# Mutations at the interface of an antibody Fv with a PepSY domain-containing protein

The starting design is an antibody Fv that lies across the β-strands of a PepSY domain-containing protein from Rhodobacterales. All structures and binding effects described here are model predictions, and experiments might show otherwise.

Target sequence: MRHSLKLLALALTLPAAAAFASDSAPSAETQAKIRDLLTGQGYEVRKIESEDGQYEAYAVKDGKKYEVYLNGKLEVVKVKEDD

Starting design: VH: EVQLVESGGGLVQPGGSLRLSCAASGFTISDYRMNWVRQAPGKGLEWVGEIKPGLDPVTTHYAESVKGRFTISRDDSKNSLYLQMNSLKTEDTAVYYCARRGRRGGSGGSDEEKAAPWGQGTTVTVSS VL: DIVMTQTPLSLSVTPGQPASISCKSSQSVEGYFGDLDLNWVLQKPGQSPQRLIYEASNRDSGVPDRFSGSGSGTDFTLKISRVEAEDVGVYYCMQDFKHFTFGQGTKLEIK

Structure prediction before any mutation:
Amino acid sequence: MRHSLKLLALALTLPAAAAFASDSAPSAETQAKIRDLLTGQGYEVRKIESEDGQYEAYAVKDGKKYEVYLNGKLEVVKVKEDD
Amino acid sequence: EVQLVESGGGLVQPGGSLRLSCAASGFTISDYRMNWVRQAPGKGLEWVGEIKPGLDPVTTHYAESVKGRFTISRDDSKNSLYLQMNSLKTEDTAVYYCARRGRRGGSGGSDEEKAAPWGQGTTVTVSS
Amino acid sequence: DIVMTQTPLSLSVTPGQPASISCKSSQSVEGYFGDLDLNWVLQKPGQSPQRLIYEASNRDSGVPDRFSGSGSGTDFTLKISRVEAEDVGVYYCMQDFKHFTFGQGTKLEIK
């Protein structure tokens, strides 16, 4: 009778929990917030990446290339021109 | 001229700890992606980890072989990069280099911004 | 991780003759702005590494014009048109799009 519970416990396997996202790509909502912020500052956003709750945007403004770093509160903390 | 100078290498027993330093001059270290790279005796170059520009908390990445044992940090007031190495293994024996990633693709306005300097290296020997 | 594969791993060249080193990446090393984040690094005997070529084809300052880099996509080549004794050392291709990864190195010797 508890054999079926062992099979059910396999369905509760850690792989499903271990497969949860959020360590490399921002959510669509977070990306939209970052795009809105940076577009309002005159940037054209090419790519947004995340790591450990921080963000990096690759963007163009006035024909120049930028790496824009944001903290977990979506505040710009550093801008590096990559001409 | 931009320069990187490593120090702090030495002989340490397995399980021990060592802290390497990399002093930068001619540029602001917090404006660049900085890397540690190592070379075991007679072997090729192996990336150890990186620290990105940015603030609290800083973003670091590590090679799988050192993850959990090594920590990269930066002291902006001293314009210096650090590698804290804990739980050292004999396989960690190498010359350790700090290296600046040049501006994206190495292009920039000035010769200093284009440069991708490497330090001279500091030797770490992990041996019983 | 982006795997870099170099061929050959060893190269013995008569002075004055050309040399060619191939590097293949397991995936694109094109940056988000369209630049090729592919570099060639030389380590001469007893010295620290130094960059020779950046963005696949641009020589660093002071690098002789007998060195040239080319390639696109995932296939890259370093050529030395006329090898000189000072060119001995180990040549690495290196991508810097996603942190650093290196090829295994090509040891260039004079025969």

Residues are numbered sequentially along each chain, without an antibody numbering scheme. In CDR-H1, heavy D31 forms a salt bridge with target K78, and heavy R33 pairs with target E56 and E67. In CDR-H2, heavy K52 also pairs with target E56, while heavy P53 rests on target Y69. CDR-H3 lies along target K80 to D82. Light Y32 and F33 flank target Y58, and light K98 pairs with target E49.

Each design is made from, and compared with, the best one so far, called the parent.

## CDR-H2 and the aromatic residues of CDR-L1

Heavy P53L ranks higher than the starting design and becomes the parent. Proline touches only target Y69, whereas leucine also reaches target K80. The longer nonpolar side chain may cover the tyrosine ring and the lysine's hydrocarbon stem well enough to outweigh a lost contact between heavy L55 and target V77.

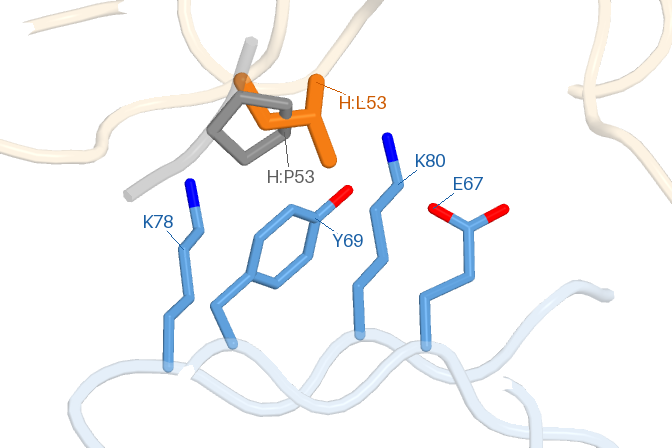
Heavy P53L is shown with the old side chain in gray, the new one in orange, and target E67, Y69, K78 and K80 in blue. Throughout, dashed lines are the polar contacts of just the one model drawn; the discussion ignores those that don't recur across predictions.

Light Y32R ranks far lower and is discarded. The tyrosine lies against target K47, E49 and Y58 and hydrogen-bonds to E49. Arginine could in principle pair with that glutamate, but it removes the ring and brings positive charge near target K47. This remains an inference, because the variant cannot be placed reliably on the target.

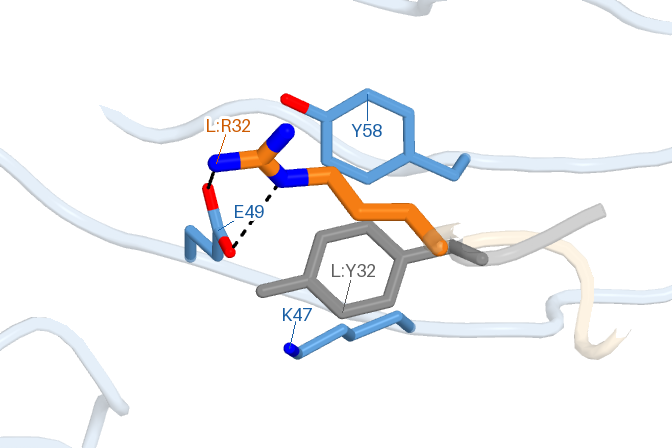
Light Y32R is shown beside target K47, E49 and Y58.

Light F33W is far inferior by the score. The parent's phenylalanine fits against target R46, Y58, A59, V60 and K65, while the variant has no dependable binding geometry. The larger indole may be too bulky for this patch.

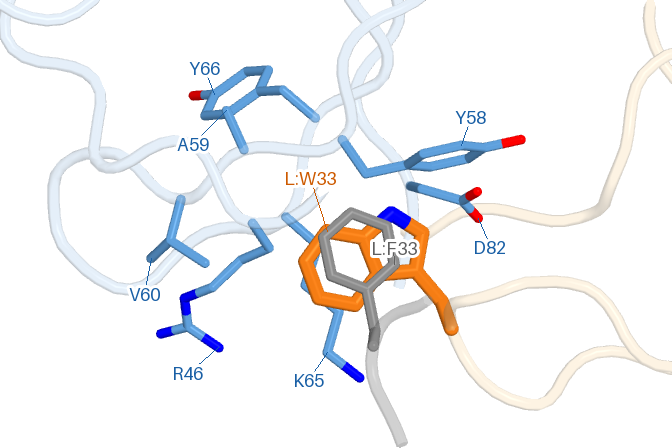
Light F33W appears among target R46, Y58, A59, V60 and K65.

## CDR-H3 and CDR-H2 along the charged surface

Heavy R104Y ranks lower, so arginine stays. In the parent it only grazes target Y58, E67 and D82, and the variant's placement is uncertain. Positive charge may suit these acidic surroundings, although such slight contacts do not fully explain the result.

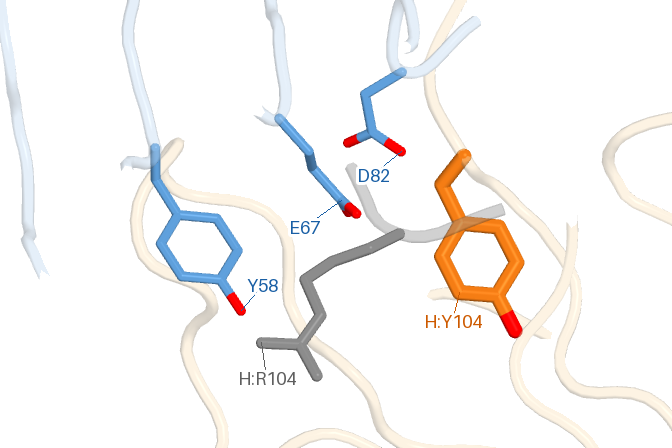
Heavy R104Y is laid onto the parent's pose near target Y58, E67 and D82.

Heavy L53Y with heavy R101E is superior by the score, and both mutations are carried forward. The tyrosine keeps the packing on target Y69 and K80 and adds hydrogen bonds to target E67 and K80. Heavy E101 forms a salt bridge with target K80, where arginine had no steady partner. Heavy T59 gains contacts with target E51 and D52, while heavy R33 loses its bonds to target E56, Y58 and E67. This comparison alone cannot divide the credit between the mutations.

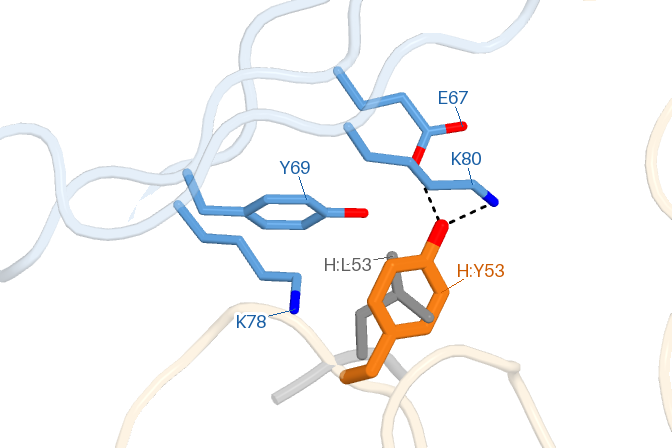
Heavy L53Y is shown with target E67, Y69, K78 and K80.

Combining heavy K52Y and heavy G106R gives a design that ranks far lower. In the parent, heavy K52 forms salt bridges with target E51 and E56, and heavy G106 just brushes target D83. Removing the lysine's charge is a plausible cost, but no trustworthy pose emerges and the arginine may also contribute.

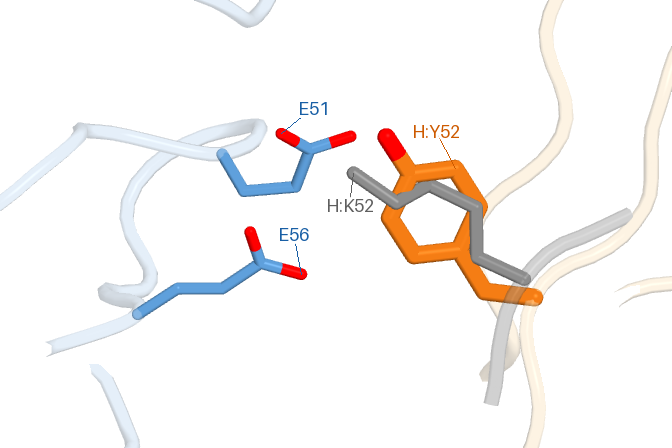
Heavy K52Y is overlaid on the parent's pose beside target E51 and E56.

## The target V60 patch and the CDR-H2 contacts

Heavy G106S with light F33L is far inferior by the score. The glycine has only marginal contact with target D83, whereas the phenylalanine covers the patch around target Y58 and V60. Leucine may fill that space less well than a flat ring, though the variant's position is unresolved and the mutations are not separated.

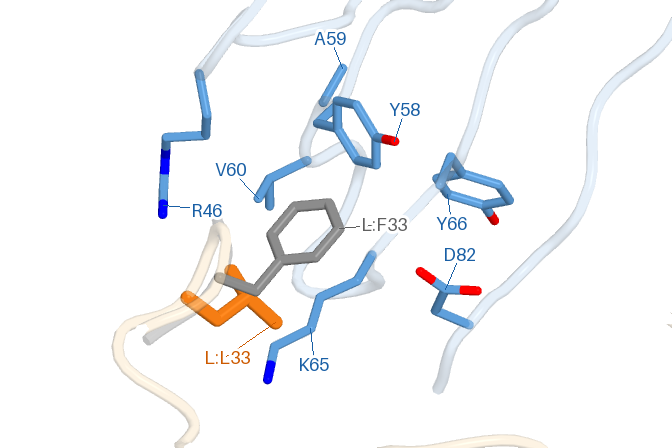
Light F33L is laid onto the parent's pose among target R46, Y58, V60 and K65.

Light F33Y ranks lower than the parent. Tyrosine retains the packing on target Y58, A59, V60 and K65 and hydrogen-bonds to the backbone of target A59 and Y66, but it loses target R46. The new bonds may not repay the cost of removing water from the hydroxyl and making room for it.

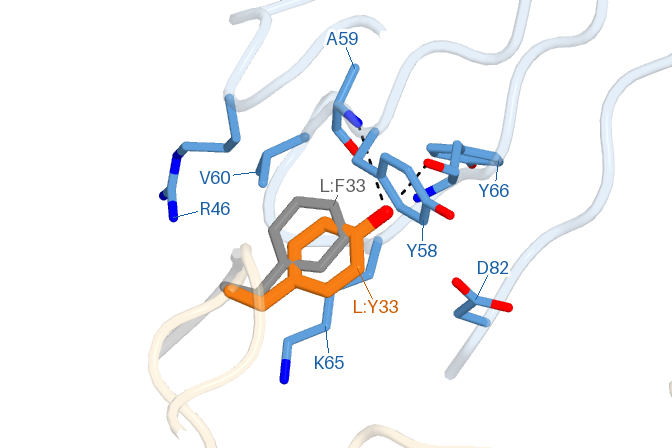
Light F33Y is shown near target R46, A59, V60 and Y66, with the parent laid onto the new pose.

The design with heavy K52R and heavy L55Y is inferior by the score. Arginine keeps the salt bridge to target E56 but gives up target E51. Heavy Y55 stays on target Y69 and exchanges target Q54 for K78. Heavy R33 regains target E67, while heavy T59 loses its hydrogen bond to target E51 and its packing on target D52. Looser contact along target E51 to Q54 may contribute, but neither mutation can be singled out.

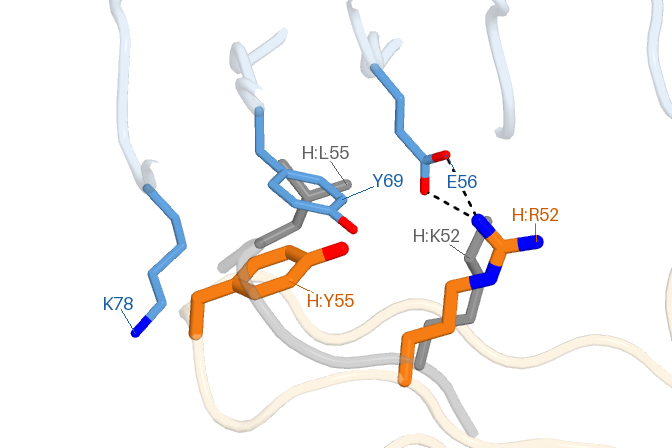
Heavy K52R and L55Y appear with target E56, Y69 and K78, with the parent laid onto the new pose.

Light F33L together with light K98G ranks far lower. These mutations remove both the ring beside target V60 and the charge that pairs with target E49, and the resulting complex is poorly defined. Either loss could matter.

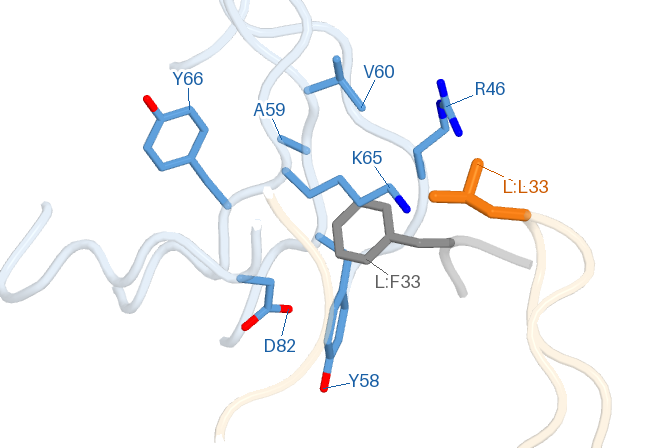
Light F33L is superimposed on the parent's pose near target R46, Y58, V60 and K65.

Heavy G106K with light F33Y ranks lower. The lysine merely skims target K65, much as glycine did target D83. The tyrosine again bonds to the backbone of target A59 and Y66, but no longer packs against target R46 or A59. Heavy D31 and R33 recover polar contacts, and heavy T59 loses its hydrogen bond to target E51. The result resembles that of light F33Y alone.

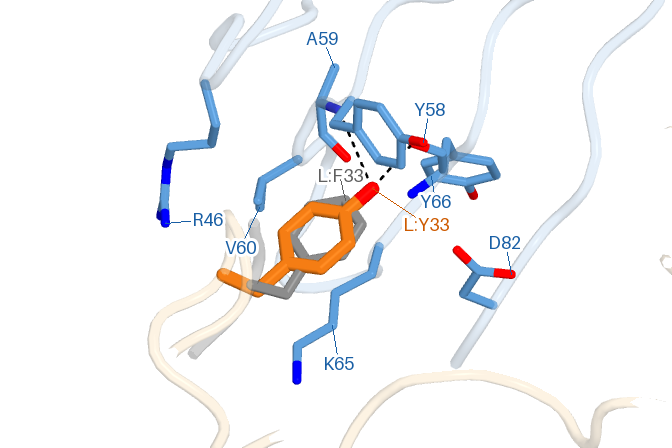
Light F33Y is shown among target Y58, A59, V60, K65 and Y66.

## Heavy position 53 and the light-chain periphery

Heavy Y53L is superior by the score and becomes the parent, with heavy E101 retained. Leucine gives up the hydrogen bonds to target E67 and K80 and lies against target Y69, K78 and K80. The pose shifts: heavy R33 recovers its bonds to target E56, Y58 and E67, and heavy R103 no longer sits near the like charge of target K80. These gains plausibly outweigh the contacts heavy T59 loses with target E51 and D52.

This design differs from the heavy P53L design only by heavy R101E and ranks above it. That isolates a benefit of the charge reversal, probably through pairing with target K80.

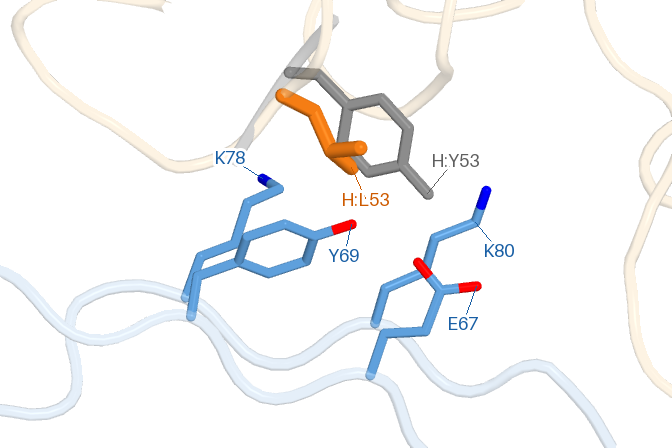
Heavy Y53L is shown with target E67, Y69, K78 and K80.

Light D35E with light F100W ranks higher, and both mutations are kept. Neither position has a steady target contact before or after, so the contacts do not explain the gain. An indirect effect on loop shape or chain packing is possible.

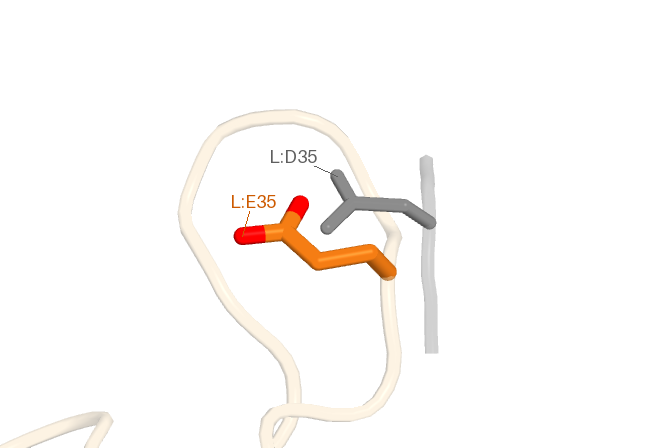
Light D35E is shown with no target residue close enough to be drawn.

Heavy L53P ranks far lower, and leucine remains. Proline keeps target Y69 but loses target K78 and K80. Heavy T59 gains a hydrogen bond to target Q54, while heavy S107 loses one to target D83. This reversal supports the inference that heavy position 53 benefits from reaching target K80.

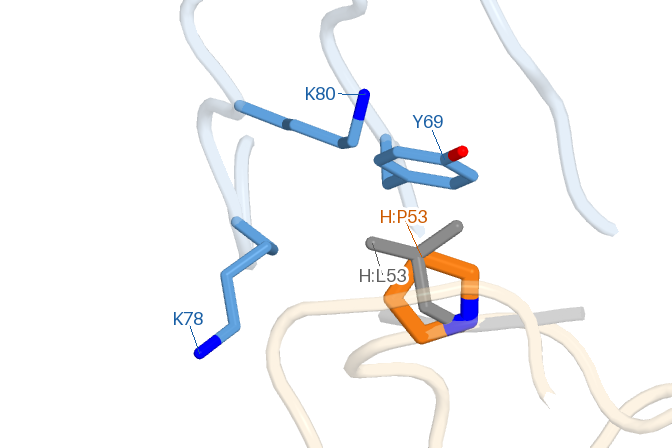
Heavy L53P appears beside target Y69, K78 and K80.

## The light-chain contacts and the heavy-chain rim

Heavy S30T with light F33W is far inferior by the score. The serine hardly reaches target K78, whereas the phenylalanine is well seated by target V60. The variant has no reliable pose. Light F33W behaves similarly on its own, making it the likelier cause.

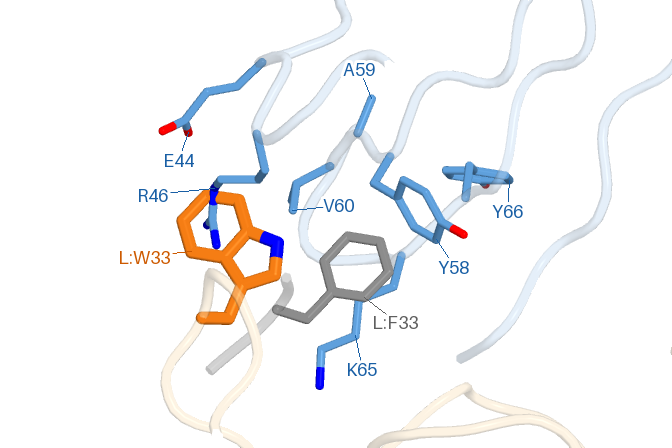
Light F33W is laid onto the parent's pose near target R46, Y58, V60 and K65.

With heavy D56N and light Y32L, the design ranks far lower. Heavy D56 bonds to target Q54 through its backbone, which asparagine could also do. Leucine cannot reproduce the tyrosine's hydrogen bond to target E49 or its aromatic packing. Suspicion therefore falls on light Y32L, though it is not isolated and the variant's geometry is uncertain.

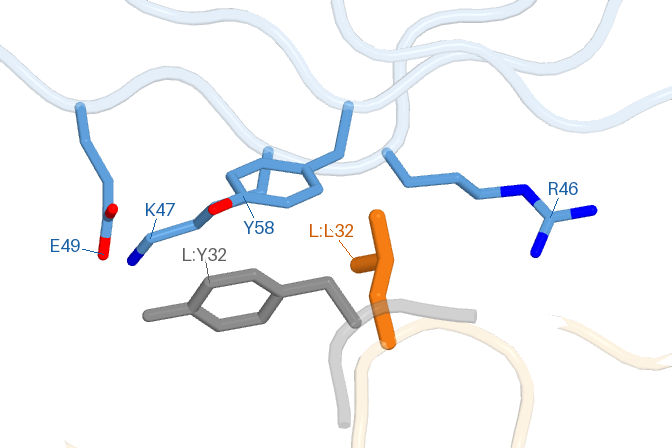
Light Y32L is overlaid on the parent's pose beside target R46, K47, E49 and Y58.

Light F33Y, made in the current parent, ranks far lower. The ring keeps target Y58, V60 and K65, and the hydroxyl bonds to the backbone of target Y66, but packing on target R46 and A59 is lost. Again, an added hydrogen bond seems not to compensate for a disturbed fit.

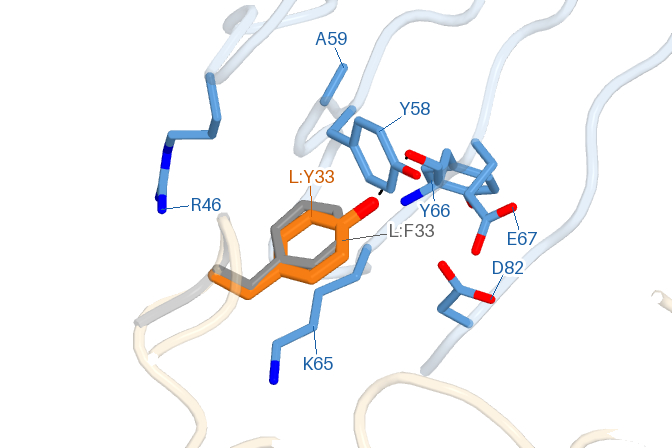
Light F33Y is shown with target R46, Y58, A59, K65 and Y66.

Heavy P57E with light K98E is far inferior by the score. In the parent, the proline's backbone bonds to target Q54 and the lysine pairs with target E49. The variant cannot be positioned with confidence. Light E98 would be expected to repel target E49, and losing the proline may loosen CDR-H2.

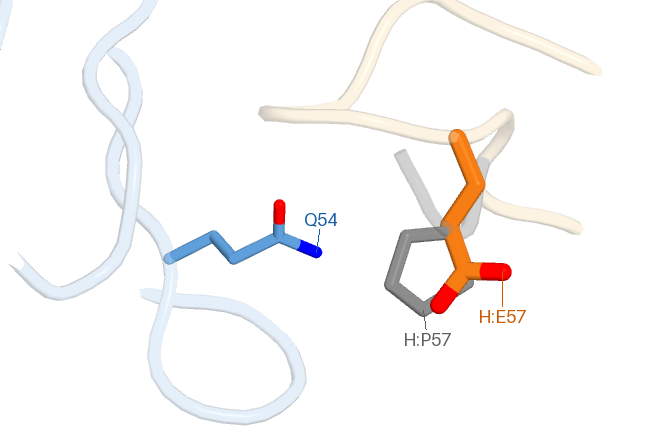
Heavy P57E is laid onto the parent's pose next to target Q54.

## The whole interface

The best design carries heavy P53L and R101E with light D35E and F100W. It ranks far higher than the starting design, and its interface is predicted with moderate confidence.

Final design: VH: EVQLVESGGGLVQPGGSLRLSCAASGFTISDYRMNWVRQAPGKGLEWVGEIKLGLDPVTTHYAESVKGRFTISRDDSKNSLYLQMNSLKTEDTAVYYCAREGRRGGSGGSDEEKAAPWGQGTTVTVSS VL: DIVMTQTPLSLSVTPGQPASISCKSSQSVEGYFGELDLNWVLQKPGQSPQRLIYEASNRDSGVPDRFSGSGSGTDFTLKISRVEAEDVGVYYCMQDFKHWTFGQGTKLEIK

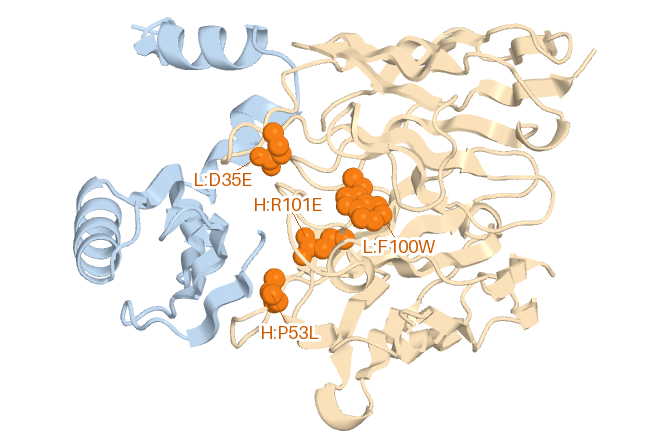
The final complex is shown with the target in pale blue, the binder in pale orange, and side chains that differ from the start as orange spheres.

On the light chain, the predictions favor closely fitted aromatic rings around target Y58: tyrosine at position 32, bonded to target E49, and phenylalanine at position 33, against target R46, A59, V60 and K65. At heavy position 53 they favor leucine, which spans target Y69, K78 and K80 and is compatible with the salt bridges of heavy R33.

Around this packing, the predictions favor complementary charges. Acidic heavy D31 and E101 meet target K78 and K80, basic heavy R33, K52 and R104 face the acidic patch of target E56 and E67, and light K98 meets target E49. Light E35 and W100 are favored as a pair, for reasons the contacts do not reveal.

The predictions argue against proline at heavy position 53, against replacing light Y32, and against tryptophan, tyrosine or leucine at light position 33, although leucine is tested there only alongside other mutations. They also disfavor designs that remove positive charge facing the target's acidic residues, or that gain a hydrogen bond at the expense of existing packing.